# Substitutions in a minibinder against an ASCH domain protein

A tyrosine stands out on one helix of the target, an ASCH domain-containing protein from Pseudomonadota. Its ring lies in a site that also includes aliphatic side chains, a lysine, an aspartate and a serine-rich loop. All structures here came from modelling, and the effects on binding were predicted by evaluating those interfaces, not measured.

Target sequence: MSASTPVVEAFVAHARAALPQENIGRYKIRTYSSSRAVGDAIIGLILSGEKTGTFSLAAEFDGQPDAIPQVGDYYVITNFDGEPALLYRVTAIEQVQFTGINDEHVQVEGPAARTVAVWRKIHWDYWGAILRAQGREPSETMPVIFQRFELLFPRDR

Starting binder, 66 residues: MSKIQELRVDLYFLYVFSEEQQKAIIKEAYENGLSKEEIEEFIDYAEDLGEDVEDIKEYLEELVKQ

Here is the predicted structure of the unmutated complex.
């Protein structure tokens, strides 16, 4: 994931034309999963409005401070094949310790992950596996970046 | 990422999928060489998260009898 491509540029041009008052400027590009099926499911949850935010380990951005999401950032989300699927704007950002993620935060997730207990189990196990593959360990105080976003394009539901 | 590792990611996230999609993932995982026992561990994990897994457990049992 990195630089824009002609197909992403065309997608953004369509978004700008559809949303002239938004003044879409620079954007970042992100793919949510290394799995086709999970990525498609996440995109579907965002397009349906069921998922309105996301969580990242702060450690994901070690050595990449410019990649840290900020309020007002525009993101084009690409699918497994690199095709643009949606554009959203970040509307809120908080860095919170893992154990500080609360009931209000988890409401941004798809329906299956909207309790703190389920959210913690999923992310502890998933992020734990990633960290251990790097020779590290998960921590109850590990920094998590919480973000809210607003789906801007396409917007037909 | 290898196909098998990709399928393990799908199995880790069974809870984001419909039952129909869950069955397709299980079938593909078994066909690509994941053991029944490993797939059962992922199904048990989904059950621990609150998923109703009875039908996909039955599906796996039928699949491995083939």
């Amino acid at each position: 994931m990195s630089a824009s491509t002609p197909v992403v540029e065309a997608f953004v041009a369509h978004a700008r034309a559809a949303l002239p008052q938004e003044n879409i400027g620079r954007y970042k590009i992100r793919t949510y999963s290394s799995s086709r099926a999970v990525g498609d499911a996440i995109i579907g949850l965002i397009l349906s409005g069921e998922k309105t935010g996301t969580f990242s380990l702060a450690a994901e951005f070690d050595g990449q401070p410019d990649a840290i999401p900020q309020v007002g950032d525009y993101y084009v989300i690409t699918n497994f094949d690199g095709e643009p699927a949606l554009l959203y704007r970040v509307t809120a950002i908080e860095q919170v310790q893992f154990t500080g993620i609360n009931d209000e935060h988890v409401q941004v997730e798809g329906p299956a992950a909207r309790t703190v207990a389920v959210w913690r189990k999923i992310h502890w196990d998933y992020w734990g596996a990633i960290l251990r593959a790097q020779g590290r360990e998960p921590s109850e105080t590990m920094p998590v970046i919480f973000q809210r976003f607003e789906l801007l394009f396409p917007r037909d539901r | 990422m290898s196909k098998i590792q990709e399928l393990r990611v799908d199995l880790y996230f069974l809870y984001v999928f419909s039952e129909e999609q869950q069955k397709a993932i299980i079938k593909e995982a078994y066909e690509n060489g994941l053991s029944k026992e490993e797939i059962e561990e992922f199904i048990d994990y989904a059950e621990d998260l609150g998923e109703d897994v009875e039908d996909i457990k039955e599906y796996l049992e039928e699949l491995v009898k083939q």

In the starting model, the binder's first helix ran from target Ser35 toward target Ile122 and Tyr126, while its third helix met target Lys121 and Asp125. Each candidate was compared with the reference, the best design up to that point, which was initially the starting binder. Residues below belong to the binder unless labelled as the target's.

1. Glu6 to Ala, Asp10 to Val and Phe17 to Tyr were together computed to be unfavorable. Glu6 and Asp10 had hydrogen-bonded to the target's Arg36 backbone and Ser35, respectively, and Phe17 had rested against target Ala37, Val38 and Ala41. The candidate could not be placed reliably, perhaps because it removed polar partners and brought a hydroxyl to a nonpolar patch.

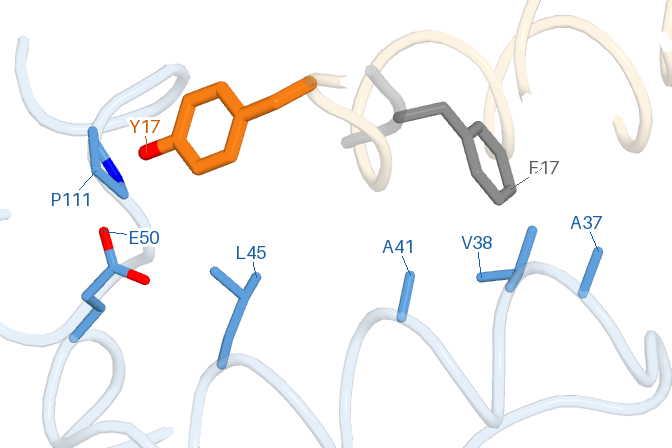
Phe17 to Tyr, laid onto the earlier pose near target Ala37, Val38 and Ala41, with the old side chain gray, the new one orange and target residues blue. Dashes in these pictures mark polar contacts in a single prediction; only those that persist from model to model count as bonds in the text.

2. With Glu6 to Asp, Asp10 to Gln and Val16 to Leu, the binder was predicted to bind much more tightly. Asp6 took over the hydrogen bond to target Ser35, and Gln10 lay against target Ala37. Leu16 only grazed target Val38, Ala41, Ile42 and Leu45, where Val16 had pressed on Ala41. The shorter acid may have suited the serine loop, but no substitution could be credited alone. This candidate became the reference.

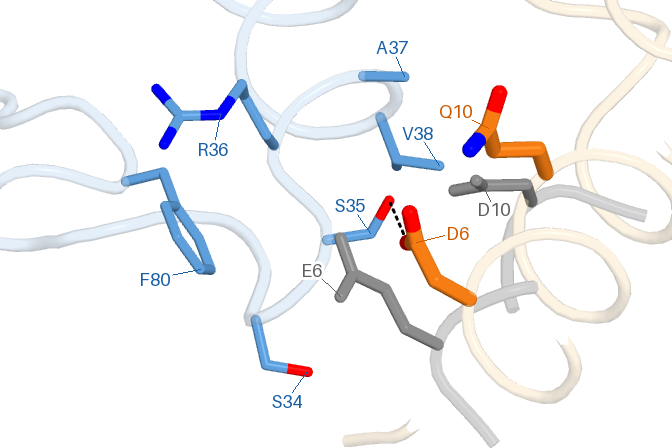
Glu6 to Asp and Asp10 to Gln beside target Ser35, Arg36 and Ala37.

3. Tyr15 to Arg, Tyr45 to Leu and Leu49 to Phe were predicted to be strongly deleterious. All three original side chains had met the target around Lys121 and Ile122, and Tyr45 had hydrogen-bonded to target Asp125. No dependable binding mode emerged, plausibly because so much of one patch changed at once.

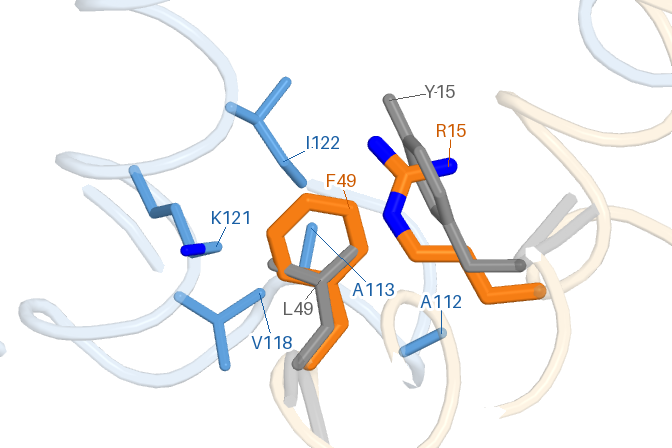
Leu49 to Phe and Tyr15 to Arg near target Ala112, Val118, Lys121 and Ile122.

4. Tyr45 to Arg with Leu49 to Ile was computed to be highly unfavorable. Although arginine could in principle pair with target Asp125, Arg45 made no lasting contact, whereas Ile49 still met target Lys121 and Ile122. The likelier cause was losing the tyrosine, which offered both a flat ring and a hydroxyl.

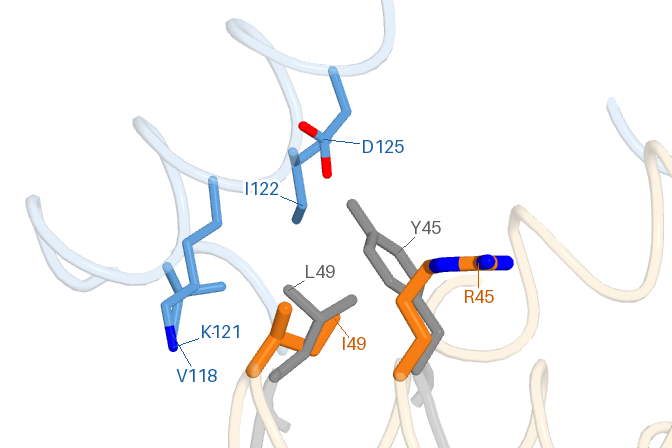
Leu49 to Ile and Tyr45 to Arg facing target Val118, Lys121, Ile122 and Asp125.

5. Val9 to Leu and Leu60 to Phe were predicted to be beneficial. Val9 had brushed target Ser35 and Val38, and the longer leucine also reached lightly to target Ser33 and Tyr126. Leu16 settled against target Ala41, while position 60 stayed off the interface. Better nonpolar filling may have helped, and both substitutions entered the reference.

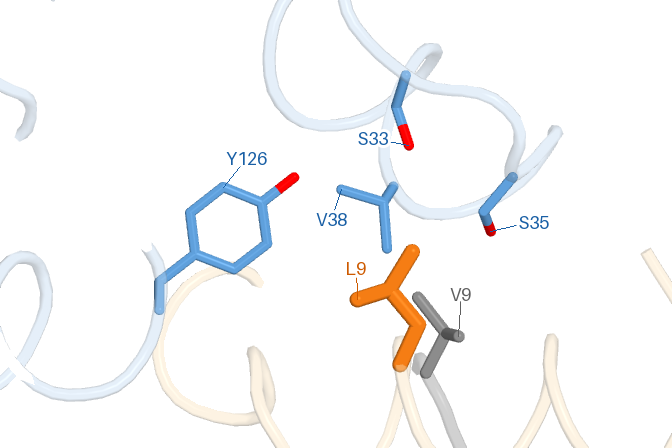
Val9 to Leu among target Ser33, Ser35, Val38 and Tyr126.

6. The candidate carrying Tyr12 to Leu and Leu49 to Val was predicted to bind far more weakly. Tyr12 had lain against target Asp125 and Tyr126 and hydrogen-bonded to the target backbone, but Leu12 kept only the Tyr126 contact. Val49 retained target Val118 while losing target Lys121 and Ile122. Both smaller side chains probably left this helix less well covered.

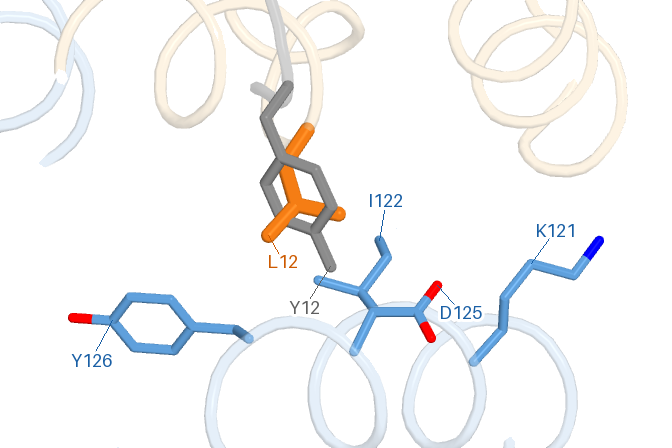
Tyr12 to Leu beside target Ile122, Asp125 and Tyr126.

7. Leu9 to Phe, Gln10 to Arg and Glu51 to Tyr were computed to be very unfavorable. Phe9 sat more firmly against target Ser35, Val38 and Tyr126, Arg10 kept the contact with target Ala37, and Tyr51 gained a hydrogen bond to the backbone of target Ala112. These added contacts did not explain the outcome.

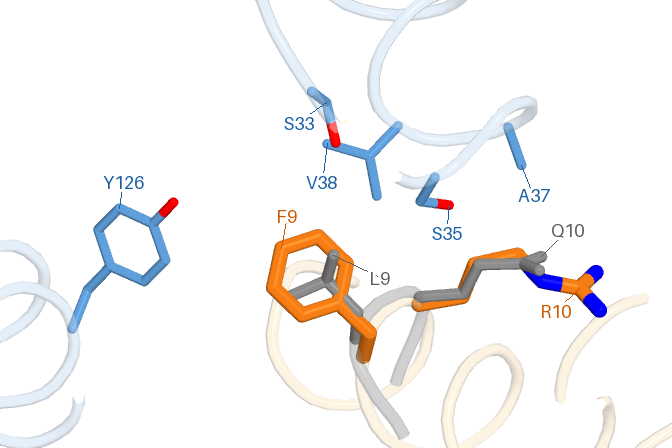
Leu9 to Phe and Gln10 to Arg near target Ser35, Ala37, Val38 and Tyr126.

8. Tyr12 to Phe, Phe13 to Thr and Tyr15 to Leu were predicted to be neutral, leaving the reference unchanged. In a shifted pose, Phe12 lacked the backbone hydrogen bonds but still covered target Asp125 and Tyr126. Thr13 kept target Tyr126 and lost target Val38, while Leu15 preserved the contacts with target Ala112 and Ile122. The ring at position 12 may have mattered more here than its hydroxyl.

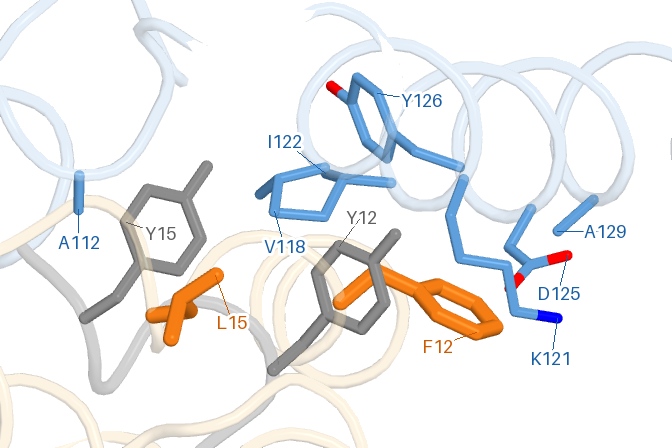
Tyr12 to Phe and Tyr15 to Leu near target Ala112, Ile122, Asp125 and Tyr126.

9. For Phe13 to Ile, Tyr15 to Trp and Leu16 to Asn, the predicted effect was strongly deleterious. The binder moved, Ile13 traded target Val38 and Tyr126 for Ile122, and Trp15 only skimmed target Ala112. Asn16 hydrogen-bonded to that alanine's backbone, but placing an amide beside target Leu45 may have cost more than the bond returned.

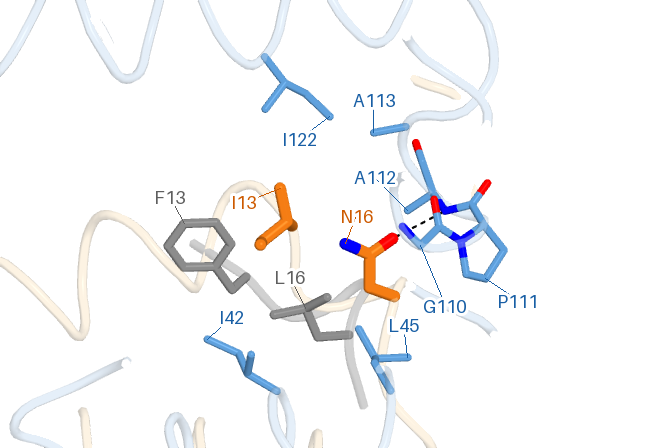
Leu16 to Asn and Phe13 to Ile near target Leu45, Ala112 and Ile122.

10. With Leu7 to Asn and Asp44 to Glu, the binder was predicted to bind more tightly. Neither position engaged the target before or after, so any effect was presumably indirect. The pose shifted, bringing Leu9 against target Tyr126 and Ile130 and letting Gln10 hydrogen-bond to target Ser33, while Asp6 lost its bond to target Ser35. This candidate became the reference.

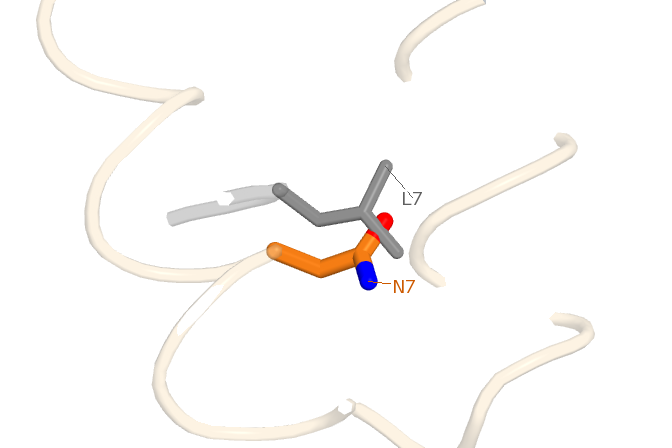
Leu7 to Asn, with the old binder laid onto the new pose and no target residue near enough to draw.

11. Tyr15 to Gly with Leu49 to Ile was computed to make no appreciable difference and was not kept. Glycine gave up most of the tyrosine's contact with target Ala112 and Val118, and Ile49 held target Ile122 but not Lys121. The ring at position 15 therefore appeared dispensable in this setting.

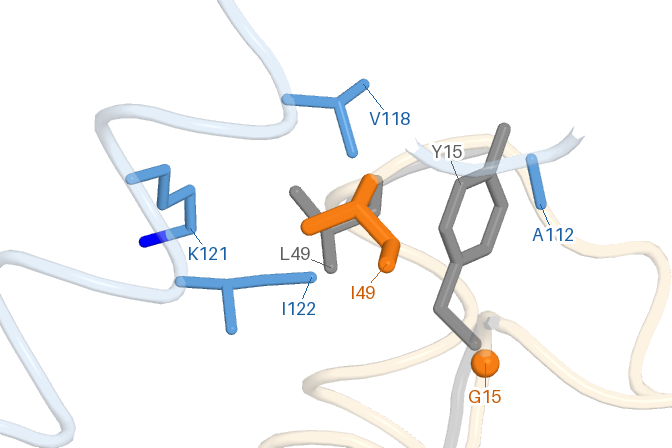
Leu49 to Ile and Tyr15 to Gly near target Ala112, Val118, Lys121 and Ile122.

12. Tyr12 to Gln and Tyr45 to Gln were predicted to be severely deleterious. The rings had covered target Lys121, Asp125, Tyr126 and Ala129. In the altered pose, Gln12 scarcely reached target Tyr126 and Gln45 disengaged. Flexible amides can form hydrogen bonds, but they apparently could not replace broad aromatic surfaces.

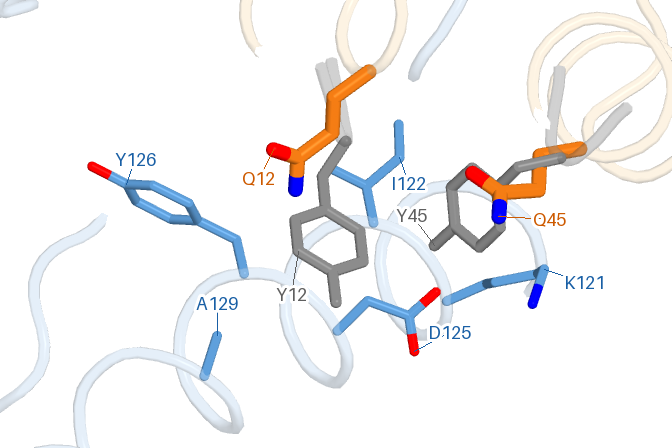
Tyr12 to Gln and Tyr45 to Gln along target Lys121, Asp125, Tyr126 and Ala129.

13. Leu49 to Ile paired with Glu51 to Tyr was computed to be markedly unfavorable. Ile49 kept the leucine's contacts and added target Val118, Tyr51 remained off the target, and Gln10 lost its hold on the target's serine loop. Since Ile49 had been tolerated in candidate 11, suspicion fell on Tyr51, although the mechanism was unclear.

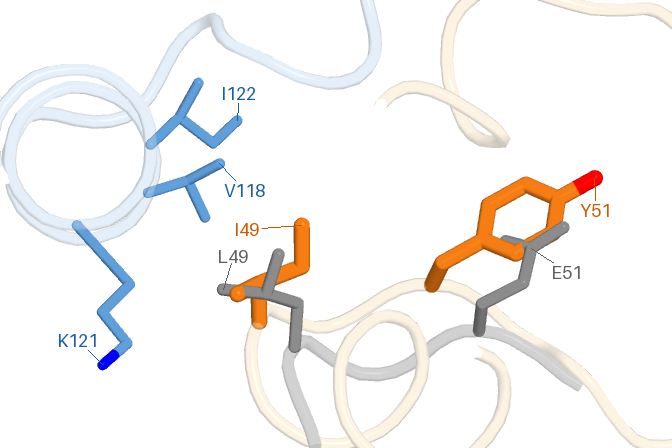
Leu49 to Ile and Glu51 to Tyr, shown with target Val118, Lys121 and Ile122.

14. Phe17 to Glu and Glu28 to Gln gave a candidate predicted to bind much more weakly. Phe17 had nestled among target Val38, Ala41, Ile42 and Leu45, and Glu28 had hydrogen-bonded to target Ser35 and the backbone of target Arg36 and Ala37. The modelled placement became uncertain. Burying a charge in the nonpolar patch was probably costly, and neutralizing Glu28 may have added to the penalty.

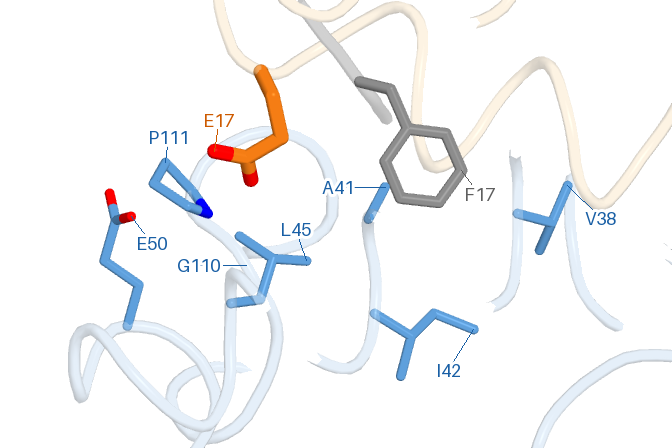
Phe17 to Glu against target Val38, Ala41, Ile42 and Leu45.

15. Leu34 to Met with Leu49 to Ile was predicted to be neutral, so the reference stood. Position 34 lay in a loop off the interface, and Ile49 met target Lys121 and Ile122 just as leucine had. The two isomers seemed interchangeable here.

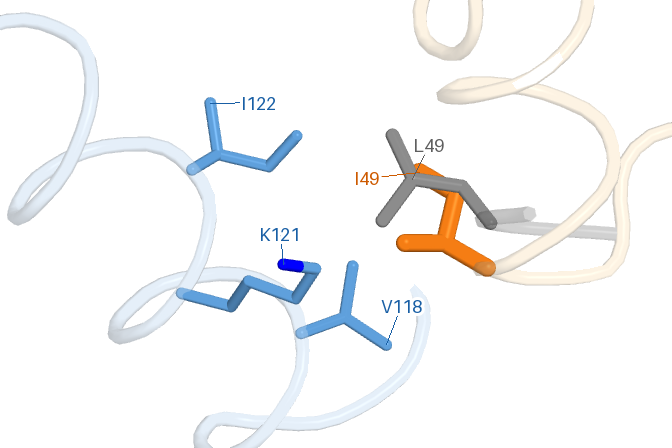
Leu49 to Ile beside target Val118, Lys121 and Ile122.

16. Tyr12 to Ile, Leu49 to Ile and Glu51 to Tyr were computed to be strongly unfavorable. Ile12 exchanged target Ala129 for Ile122, and Ile49 retained only target Lys121. Tyr51 bonded to the backbone of target Ala112, while Tyr15 lost its contact with that residue. Either the missing ring at position 12 or the new one at 51 could have been responsible.

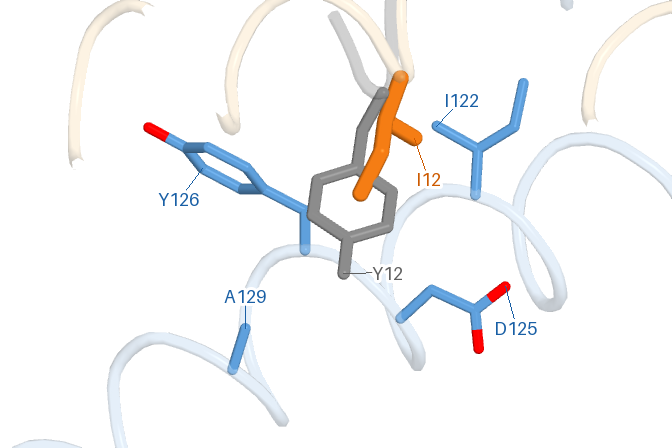
Tyr12 to Ile near target Ile122, Asp125, Tyr126 and Ala129.

17. Leu34 to Met, Phe42 to Tyr and Glu51 to Tyr were predicted to be deleterious. Of these positions, only 51 reached the target, again bonding to the backbone of target Ala112 as Tyr15 lost contact there. The new tyrosine may merely have displaced an existing interaction while removing a negative charge.

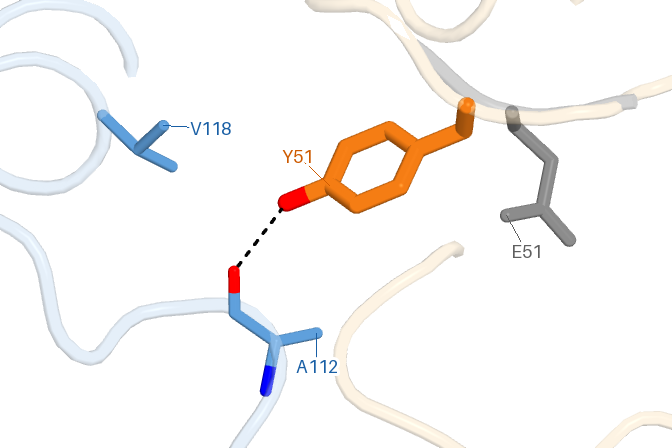
Glu51 to Tyr near target Ala112 and Val118.

18. Leu9 to Phe and Ala24 to Met were computed to leave binding essentially unchanged and were not adopted. Phe9 kept target Tyr126 and Ile130 and extended to target Ala129 and Ala133, while Met24, like alanine, only grazed target Ala37. There seemed to be room for a ring at position 9, but no evident reward.

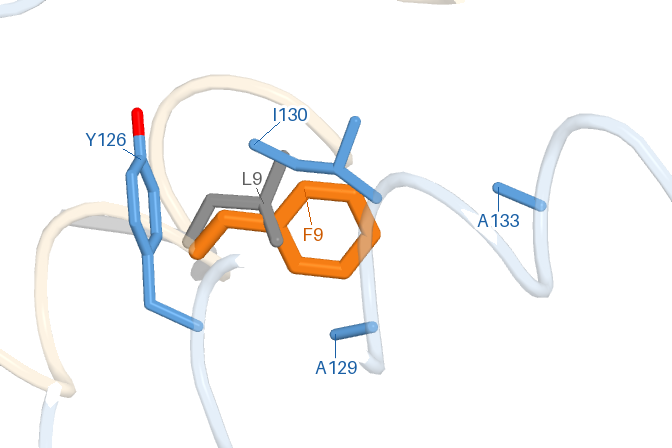
Leu9 to Phe against target Tyr126, Ala129, Ile130 and Ala133.

19. With Tyr12 to Phe and Tyr15 to Phe, the binder was predicted to bind more weakly. Phe12 kept target Asp125 and Tyr126 but lost Ala129, and Phe15 matched the tyrosine's contacts. Neither hydroxyl had hydrogen-bonded to the target in the reference, and Phe12 had been tolerated in candidate 8, so the contacts explained little.

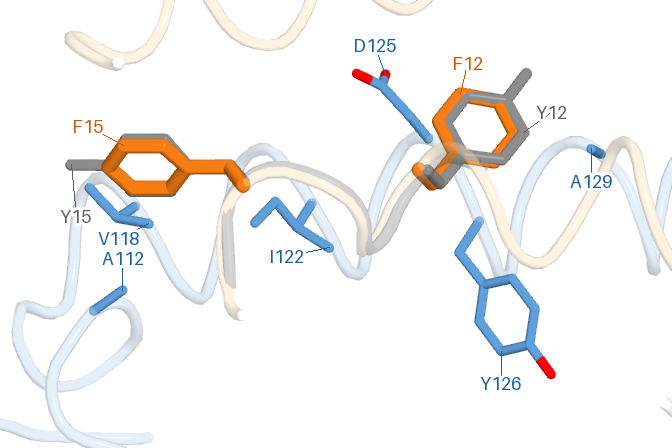
Tyr12 to Phe and Tyr15 to Phe near target Ala112, Val118, Asp125 and Tyr126.

Candidate 10 was the best design overall, with a confidently modelled interface, and was predicted to bind far more tightly than the starting binder. It carried Glu6 to Asp, Leu7 to Asn, Val9 to Leu, Asp10 to Gln, Val16 to Leu, Asp44 to Glu and Leu60 to Phe.

Final binder: MSKIQDNRLQLYFLYLFSEEQQKAIIKEAYENGLSKEEIEEFIEYAEDLGEDVEDIKEYFEELVKQ

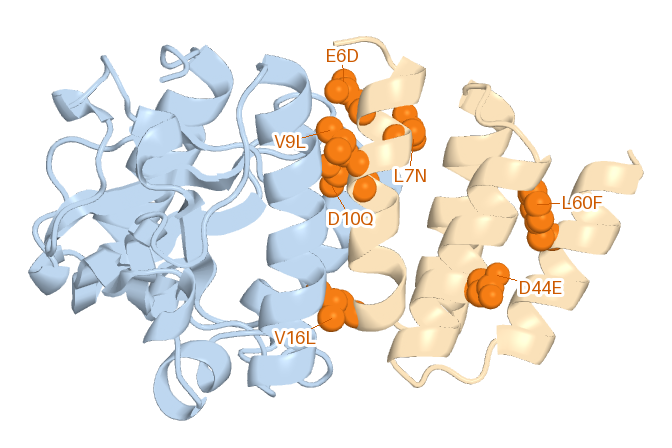
The final complex, with the target pale blue, the binder pale orange and side chains that differ from the start as orange spheres.

Because substitutions always came in groups, the preferences at single positions remain inferences. Along the target helix from Lys121 to Ile130, the predictions favor tyrosines at binder positions 12 and 45, the latter hydrogen-bonding to target Asp125. They favor Leu or Phe at 9 and Leu or Ile at 49 alongside them. Nonpolar side chains are also favored at 16, beside target Ala112 and Ile122, and at 17, where Phe covers target Val38, Ala41, Ile42 and Leu45. The target's serine loop appears to suit polar partners, such as Asp6, Gln10 and Glu28, while position 15 tolerates smaller side chains.

The predictions disfavor non-aromatic residues at 12 or 45, added polarity at 16 or 17, and tyrosine at 51, even when it gains a hydrogen bond.